# Mutational analysis of a minibinder against a putative arsenate reductase

The target was a putative arsenate reductase from Actinomycetes.

Target sequence: MSTRPSVLFVCVKNGGKSQMAAALMRQRHGDAVDVYSAGTHPGDKLNTQSVASLEEVGASVTGEHPKPIDPALLDSVQRVIILGDEAHIDQPGSAQVDRWITDEPSTRGIEGARAHGSDPR

Starting binder sequence: SEEEIEEMKKESKKAMKQFKKKAKKYVKDNGVEGVEIAKEVLAEFDAAIAAIEDSDDDDDDDEEFAERAFGKLYVQALRLLARLLFLVLLL

Computed backbone of the complex, before any changes:
Amino acid sequence: MSTRPSVLFVCVKNGGKSQMAAALMRQRHGDAVDVYSAGTHPGDKLNTQSVASLEEVGASVTGEHPKPIDPALLDSVQRVIILGDEAHIDQPGSAQVDRWITDEPSTRGIEGARAHGSDPR
Amino acid sequence: SEEEIEEMKKESKKAMKQFKKKAKKYVKDNGVEGVEIAKEVLAEFDAAIAAIEDSDDDDDDDEEFAERAFGKLYVQALRLLARLLFLVLLL
């Protein structure tokens, strides 16, 4: 039984949204909350624009990389936060799952992706 | 260009409003509407939205600054949601 609050942030690739949410949560509350992140289909690397934005505010992703969901966390964390409308967890555990829809997943990304290749998923 | 900057401001404002709508629903769904921290977070969303309208970058290159401002607002929104989540985790 955990004595500390705990949260798992989930998106598709675990290179942008979930890494940013986790890093910012750790920065403000990491002394009181166990913070994790994962992806349903992890990518190869962290999103460079996301890392730059975190660096500007002093939030660290040292030692982070995109990674799949550890099924044990779905049973042990207090909450799972899914960022966006594309990621899905087929077999949730005992943790309460909330979804934060942040924007239309393809409209902005398609316009920016042709120009800059941005994909915060 | 000024047209690109205005479009990015509109996108940022739209995104921030969506974050606020989600935060407001999260506050209601978790029964913390009367909690002072929750009220403060919602007020800070409003202030952030207003700041996009009033942004004034007298000495900066508007095009480059607007792109960075978009990323800063996304970070700000996530910080505000993290405050709400922390409150909820303590329930």
């Amino acid at each position: 039984m955990s004595t500390r609050p705990s949260v798992l942030f989930v998106c598709v690739k675990n290179g942008g949204k979930s890494q940013m949410a986790a890093a910012l949560m750790r920065q403000r509350h990491g002394d009181a909350v166990d913070v994790y992140s994962a992806g349903t289909h992890p990518g190869d690397k962290l999103n460079t624009q996301s890392v730059a934005s975190l660096e500007e505010v002093g939030a660290s992703v040292t030692g982070e990389h995109p990674k799949p969901i550890d099924p044990a966390l779905l049973d042990s964390v207090q909450r799972v936060i899914i960022l966006g409308d594309e990621a899905h967890i087929d077999q949730p555990g005992s943790a309460q799952v909330d979804r934060w829809i942040t924007d239309e997943p393809s409209t902005r990304g398609i316009e920016g992706a042709r120009a800059h290749g941005s994909d915060p998923r | 260009s000024e047209e690109e900057i205005e479009e990015m401001k509109k996108e940022s404002k739209k995104a921030m409003k969506q974050f606020k709508k989600k935060a407001k629903k999260y506050v209601k769904d978790n029964g913390v509407e009367g909690v002072e921290i929750a009220k403060e977070v919602l007020a800070e969303f409003d202030a952030a939205i207003a700041a996009i309208e009033d942004s004034d970058d007298d000495d900066d290159d508007d095009e480059e600054f607007a792109e960075r401002a978009f990323g800063k607002l996304y970070v700000q929104a996530l910080r505000l949601l993290a405050r709400l989540l922390f409150l909820v985790l303590l329930l």

All structures were computer models, and all effects on binding were predicted from them rather than measured.

1. The first candidate carried A15Q in binder helix 1, where alanine made no consistent contact with the target. Predicted affinity was essentially unchanged, and the starting design remained the baseline. Q15 reached target P105 and binder M8 met target I110, but these loop contacts apparently added little.

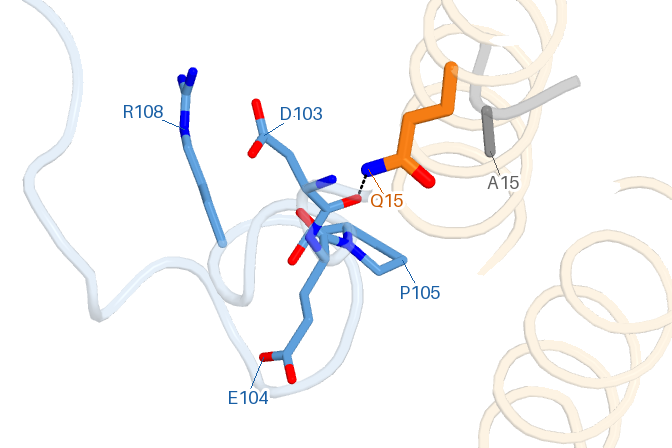
A15Q near target D103, E104, P105 and R108, with the old side chain in gray, the new one in orange and target residues in blue. Each close-up shows one of several predicted models, with close polar atoms joined by dashes; the text follows the consensus of the predictions, so the two can differ.

2. R68H, L78M and L85M were combined in helix 3. R68 had formed a salt bridge with target E56, L78 had rested on target M20, A21 and L24, and L85 on target V7, F9, M25, I81 and W100. The candidate came out behind in the prediction and was dropped. H68 still hydrogen-bonded to E56, but M78 lost M20, and M85 retained only M25 and I81. Branched leucine may have filled this hydrophobic surface better than flexible methionine, although no mutation was tested alone.

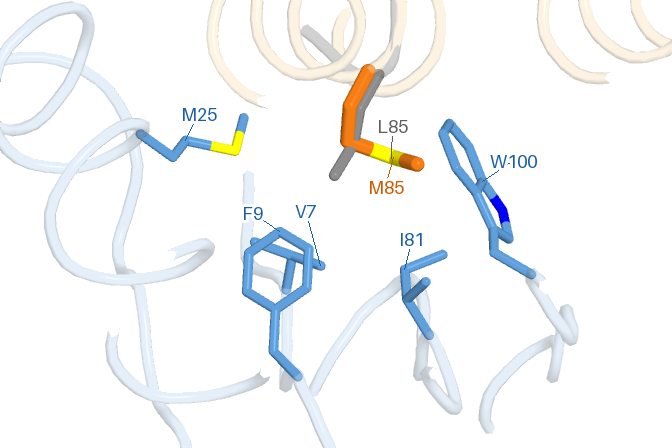
L85M among target V7, F9, M25, I81 and W100.

3. A15Q returned alongside L89M, near the end of helix 3. L89 had contacted target P5, V7, Q78 and R79, with a backbone hydrogen bond to Q78. Predicted affinity rose, and both mutations entered the baseline. M89 exchanged Q78 for target S6 and V33, while Q15 only grazed target T102. Binder K22 gained polar bonds to target D98 and R99, and binder Y26 to target W100, though binder N30 and L85 lost contacts. Since A15Q alone had been neutral, L89M probably mattered more, perhaps by adapting to the edge of the hydrophobic surface.

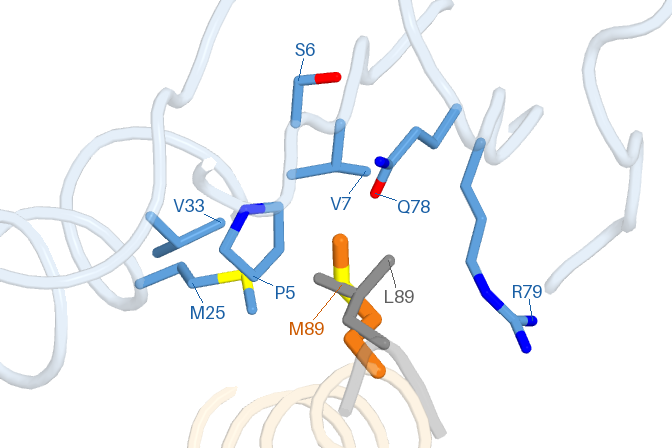
L89M with target P5, S6, V7, V33, Q78 and R79.

4. E11Q removed a negative charge from a helix 1 residue that had lain against target P105. This candidate came out ahead in the prediction and became the baseline. Q11 merely brushed target T107, while binder R68 paired with target E56 and binder F86 met target M25. Its own contacts did not explain the gain, though reduced repulsion from target D103 and E104 was plausible.

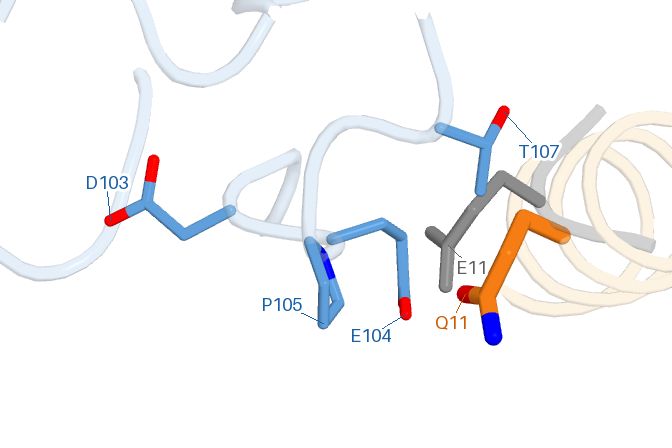
E11Q beside target D103, E104, P105 and T107.

5. E4A and K22S in helix 1 were joined by E67R in helix 3. E4 had touched target I110, and E67 had no regular partner. K22 had formed a salt bridge with target D98, hydrogen-bonded to the target R99 backbone and leaned on target W100. Predicted affinity fell, so the baseline stood. S22 bonded to the backbone of target I101 and R67 met target Q49, but binder Y26 lost its hydrogen bonds to D98 and W100. Disruption of this network was a likely cause, though the other mutations could have contributed.

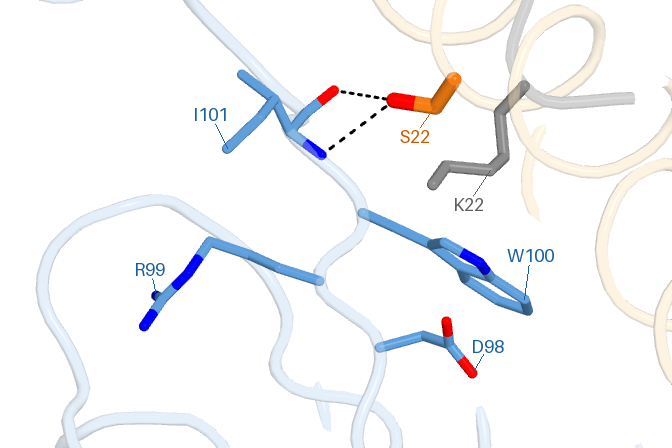
K22S with target D98, R99, W100 and I101.

6. V75F enlarged a helix 3 residue seated against target L24 and V57. The prediction placed it behind the baseline. The ring additionally reached target M20, S53 and L54, but binder R68, L78 and R79 lost their respective interactions with target E56, L24 and Q27. The bulkier side chain probably displaced its neighbours.

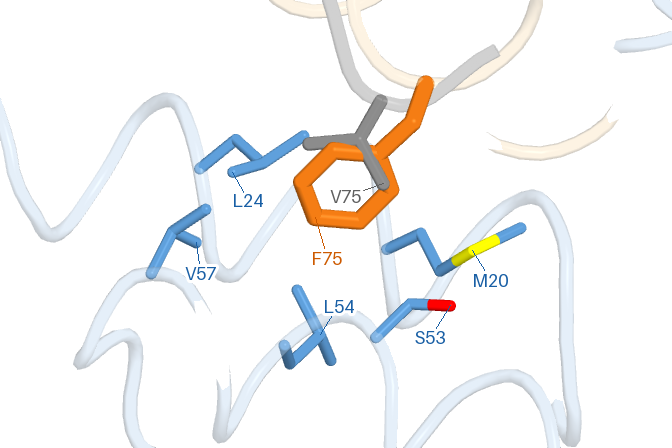
V75F among target M20, L24, S53, L54 and V57.

7. R68E and F70I altered helix 3, where R68 had paired with target E56 and F70 lacked a stable contact. Predicted affinity held level, and neither mutation was kept. E68 disengaged from the target and I70 only skimmed target P105, suggesting that the salt bridge was dispensable.

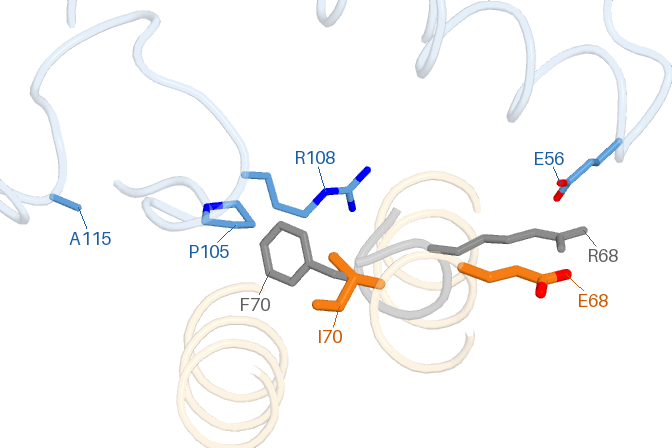
F70I and R68E with target E56, P105, R108 and A115.

8. K22R was paired with L90V at the end of helix 3. K22 had engaged target D98, R99 and W100, whereas L90 had scarcely reached target P5. The pair came out behind in the prediction and was discarded. V90 behaved much like leucine. R22 preserved the salt bridge and packing but lost the hydrogen bond to the R99 backbone, and binder F86 left target M25. Positive charge alone therefore seemed insufficient at position 22.

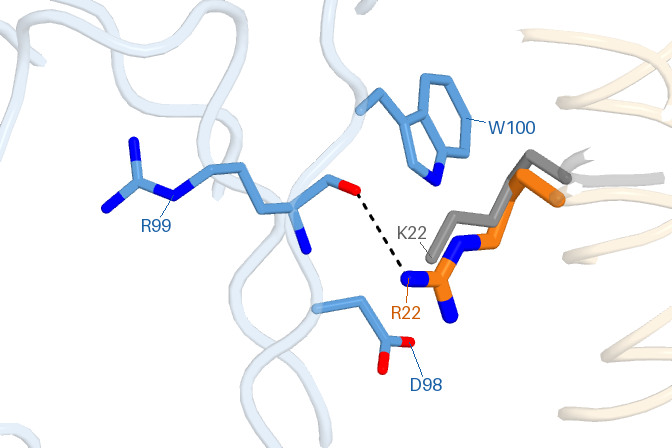
K22R beside target D98, R99 and W100.

9. Q18M replaced a helix 1 glutamine that had lightly touched target I101. The prediction showed no real change, and glutamine stayed. M18 sat more fully against I101, but extra hydrophobic contact with this loop appeared to offer little.

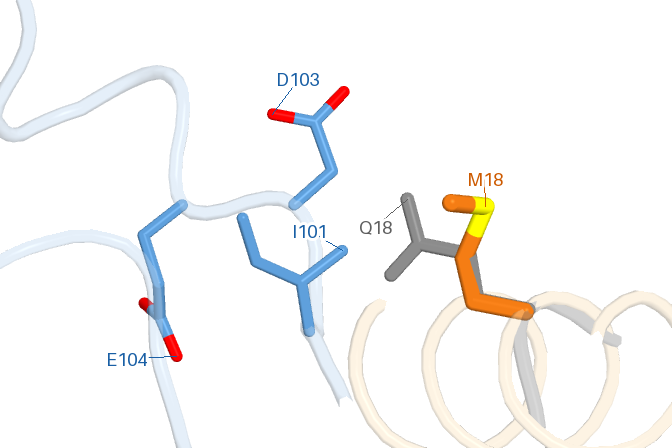
Q18M near target I101, D103 and E104.

10. R83F removed a helix 3 arginine that had lain against the similarly charged target R28. Predicted affinity stayed about the same, leaving the baseline in place. F83 met target H29, but binder R79 now approached R28 and left target L24, while binder F86 lost target M25. Any relief of repulsion may thus have been offset.

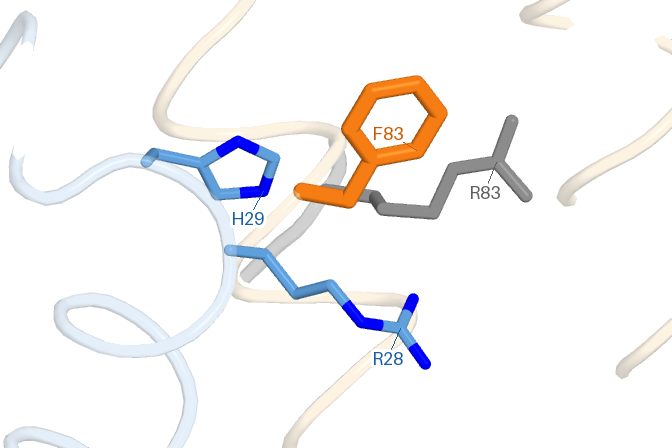
R83F with target R28 and H29.

11. K72R and R79K exchanged basic residues in helix 3. K72 had grazed target E56, while binder R79 had covered target L24 and V57 and hydrogen-bonded to target Q27. The candidate drew level in the prediction and was not adopted. R72 formed a salt bridge with E56, whereas K79 kept only L24, so gain and loss may have cancelled.

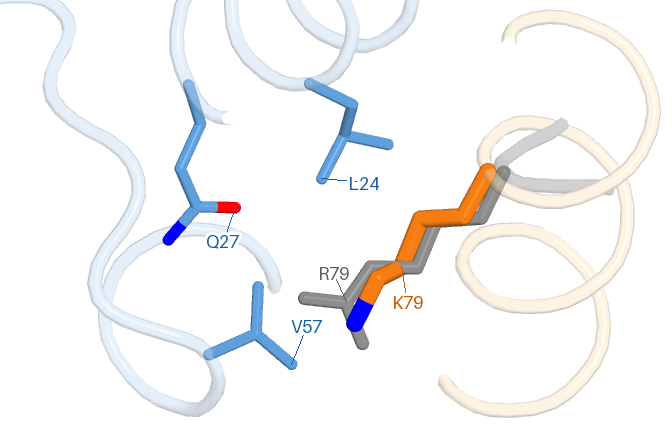
Binder R79K with target L24, Q27 and V57.

12. F70Y added a hydroxyl to a helix 3 ring with no lasting target contact. Predicted affinity hardly moved, and phenylalanine was retained. Y70 likewise found no partner, which probably explained the result.

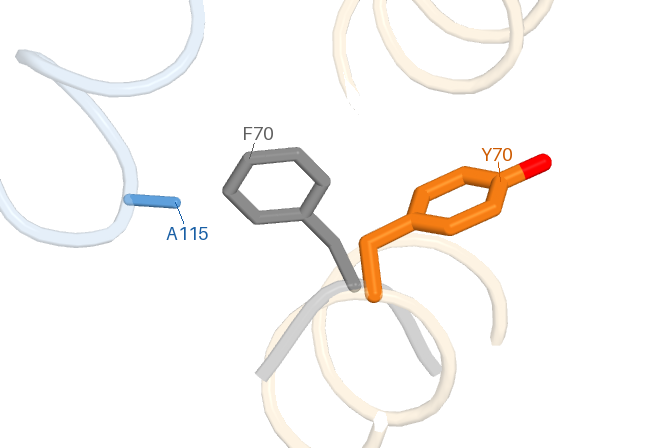
F70Y near target A115.

13. E4A and Y26F in helix 1 were combined with I37V in helix 2. E4 had touched target I110, Y26 had hydrogen-bonded to target D98 and W100 while resting on the latter, and I37 had no target partner. Predicted affinity fell sharply, and the candidate was rejected. Neither A4 nor V37 engaged the target. F26 touched D98 without the hydrogen bonds, and binder K22 lost its salt bridge. The missing hydroxyl was the likeliest cause, although E4A, also present in candidate 5, and I37V were never isolated.

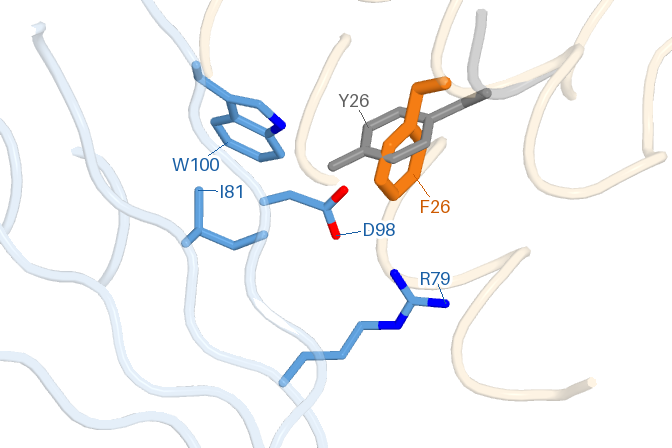
Y26F among target R79, I81, D98 and W100.

14. L90V was tested alone, shortening a side chain in marginal contact with target P5. The prediction was level with the baseline, which was kept. V90 remained at the fringe of P5. This pointed to K22R as the main liability in candidate 8.

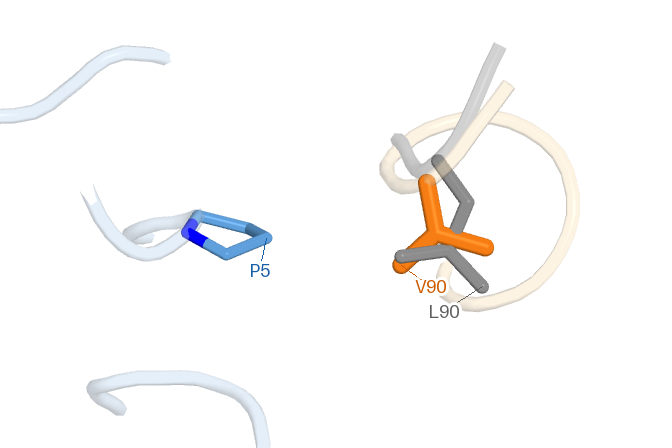
L90V beside target P5.

15. L85E introduced a charge into helix 3, where leucine had nestled against target M25, R79, I81 and W100. It came out far behind in the prediction and was not retained. E85 formed a salt bridge with target R79 but remained among the hydrophobic residues. The cost of stripping water from a carboxylate probably outweighed the new pairing.

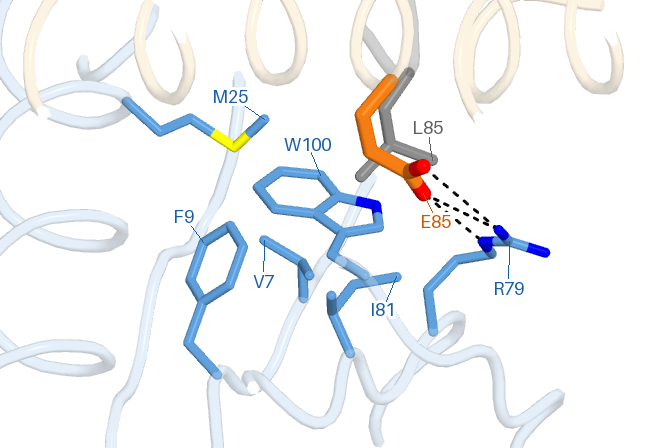
L85E among target V7, F9, M25, R79, I81 and W100.

16. K14R in helix 1 accompanied E67R and G71M in helix 3, all at positions without consistent target contacts. Predicted affinity rose, and all three were carried forward. R14 formed a salt bridge with target D103, M71 settled against target M20, Q49 and S53, and R67 brushed target Q49 and H116. The new charge pair and the filling of space left by glycine were both plausible contributors, but their effects could not be separated.

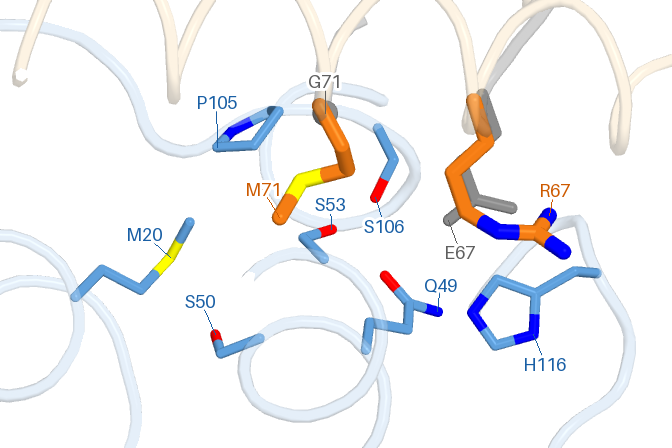
G71M and E67R with target M20, Q49, S50, S53 and H116.

Candidate 16 was the best design overall. It carried E11Q, K14R, A15Q, E67R, G71M and L89M, and came out far ahead of the starting design in the prediction, with a confidently modelled interface.

Final binder sequence: SEEEIEEMKKQSKRQMKQFKKKAKKYVKDNGVEGVEIAKEVLAEFDAAIAAIEDSDDDDDDDEEFARRAFMKLYVQALRLLARLLFLVMLL

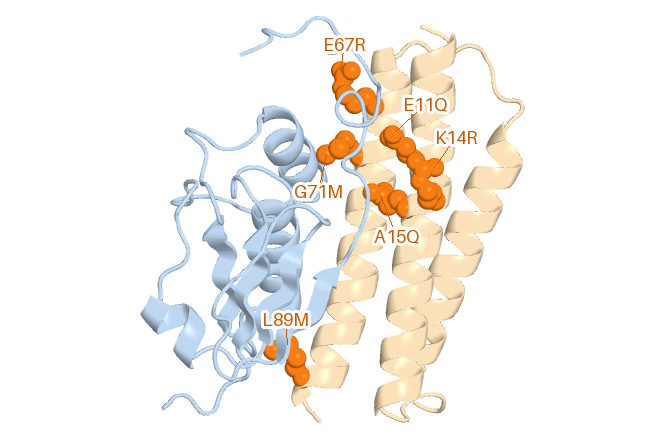
The final complex, with the target in pale blue, the binder in pale orange and side chains that differ from the start as orange spheres.

Against this target, the predictions favored a hydrophobic face on binder helix 3: compact V75 against target L24 and V57, L78 over target M20, A21 and L24, and L85 against target M25, I81 and W100. Flexible methionines at binder positions 71 and 89 extended that face, although each arrived with other mutations. On helix 1, they favored K22 and Y26, whose amine and hydroxyl bonded to the target strand from D98 to W100. Neutral Q11, and possibly basic R14, suited the adjoining acidic target loop.

The predictions argued against a charge at binder position 85, a bulky ring at 75, and changes that disturbed the hydrogen bonds of K22 and Y26. They were largely indifferent to the substitutions tried at 18, 70, 83 and 90, and favored added contacts mainly when the hydrophobic face and polar network were preserved.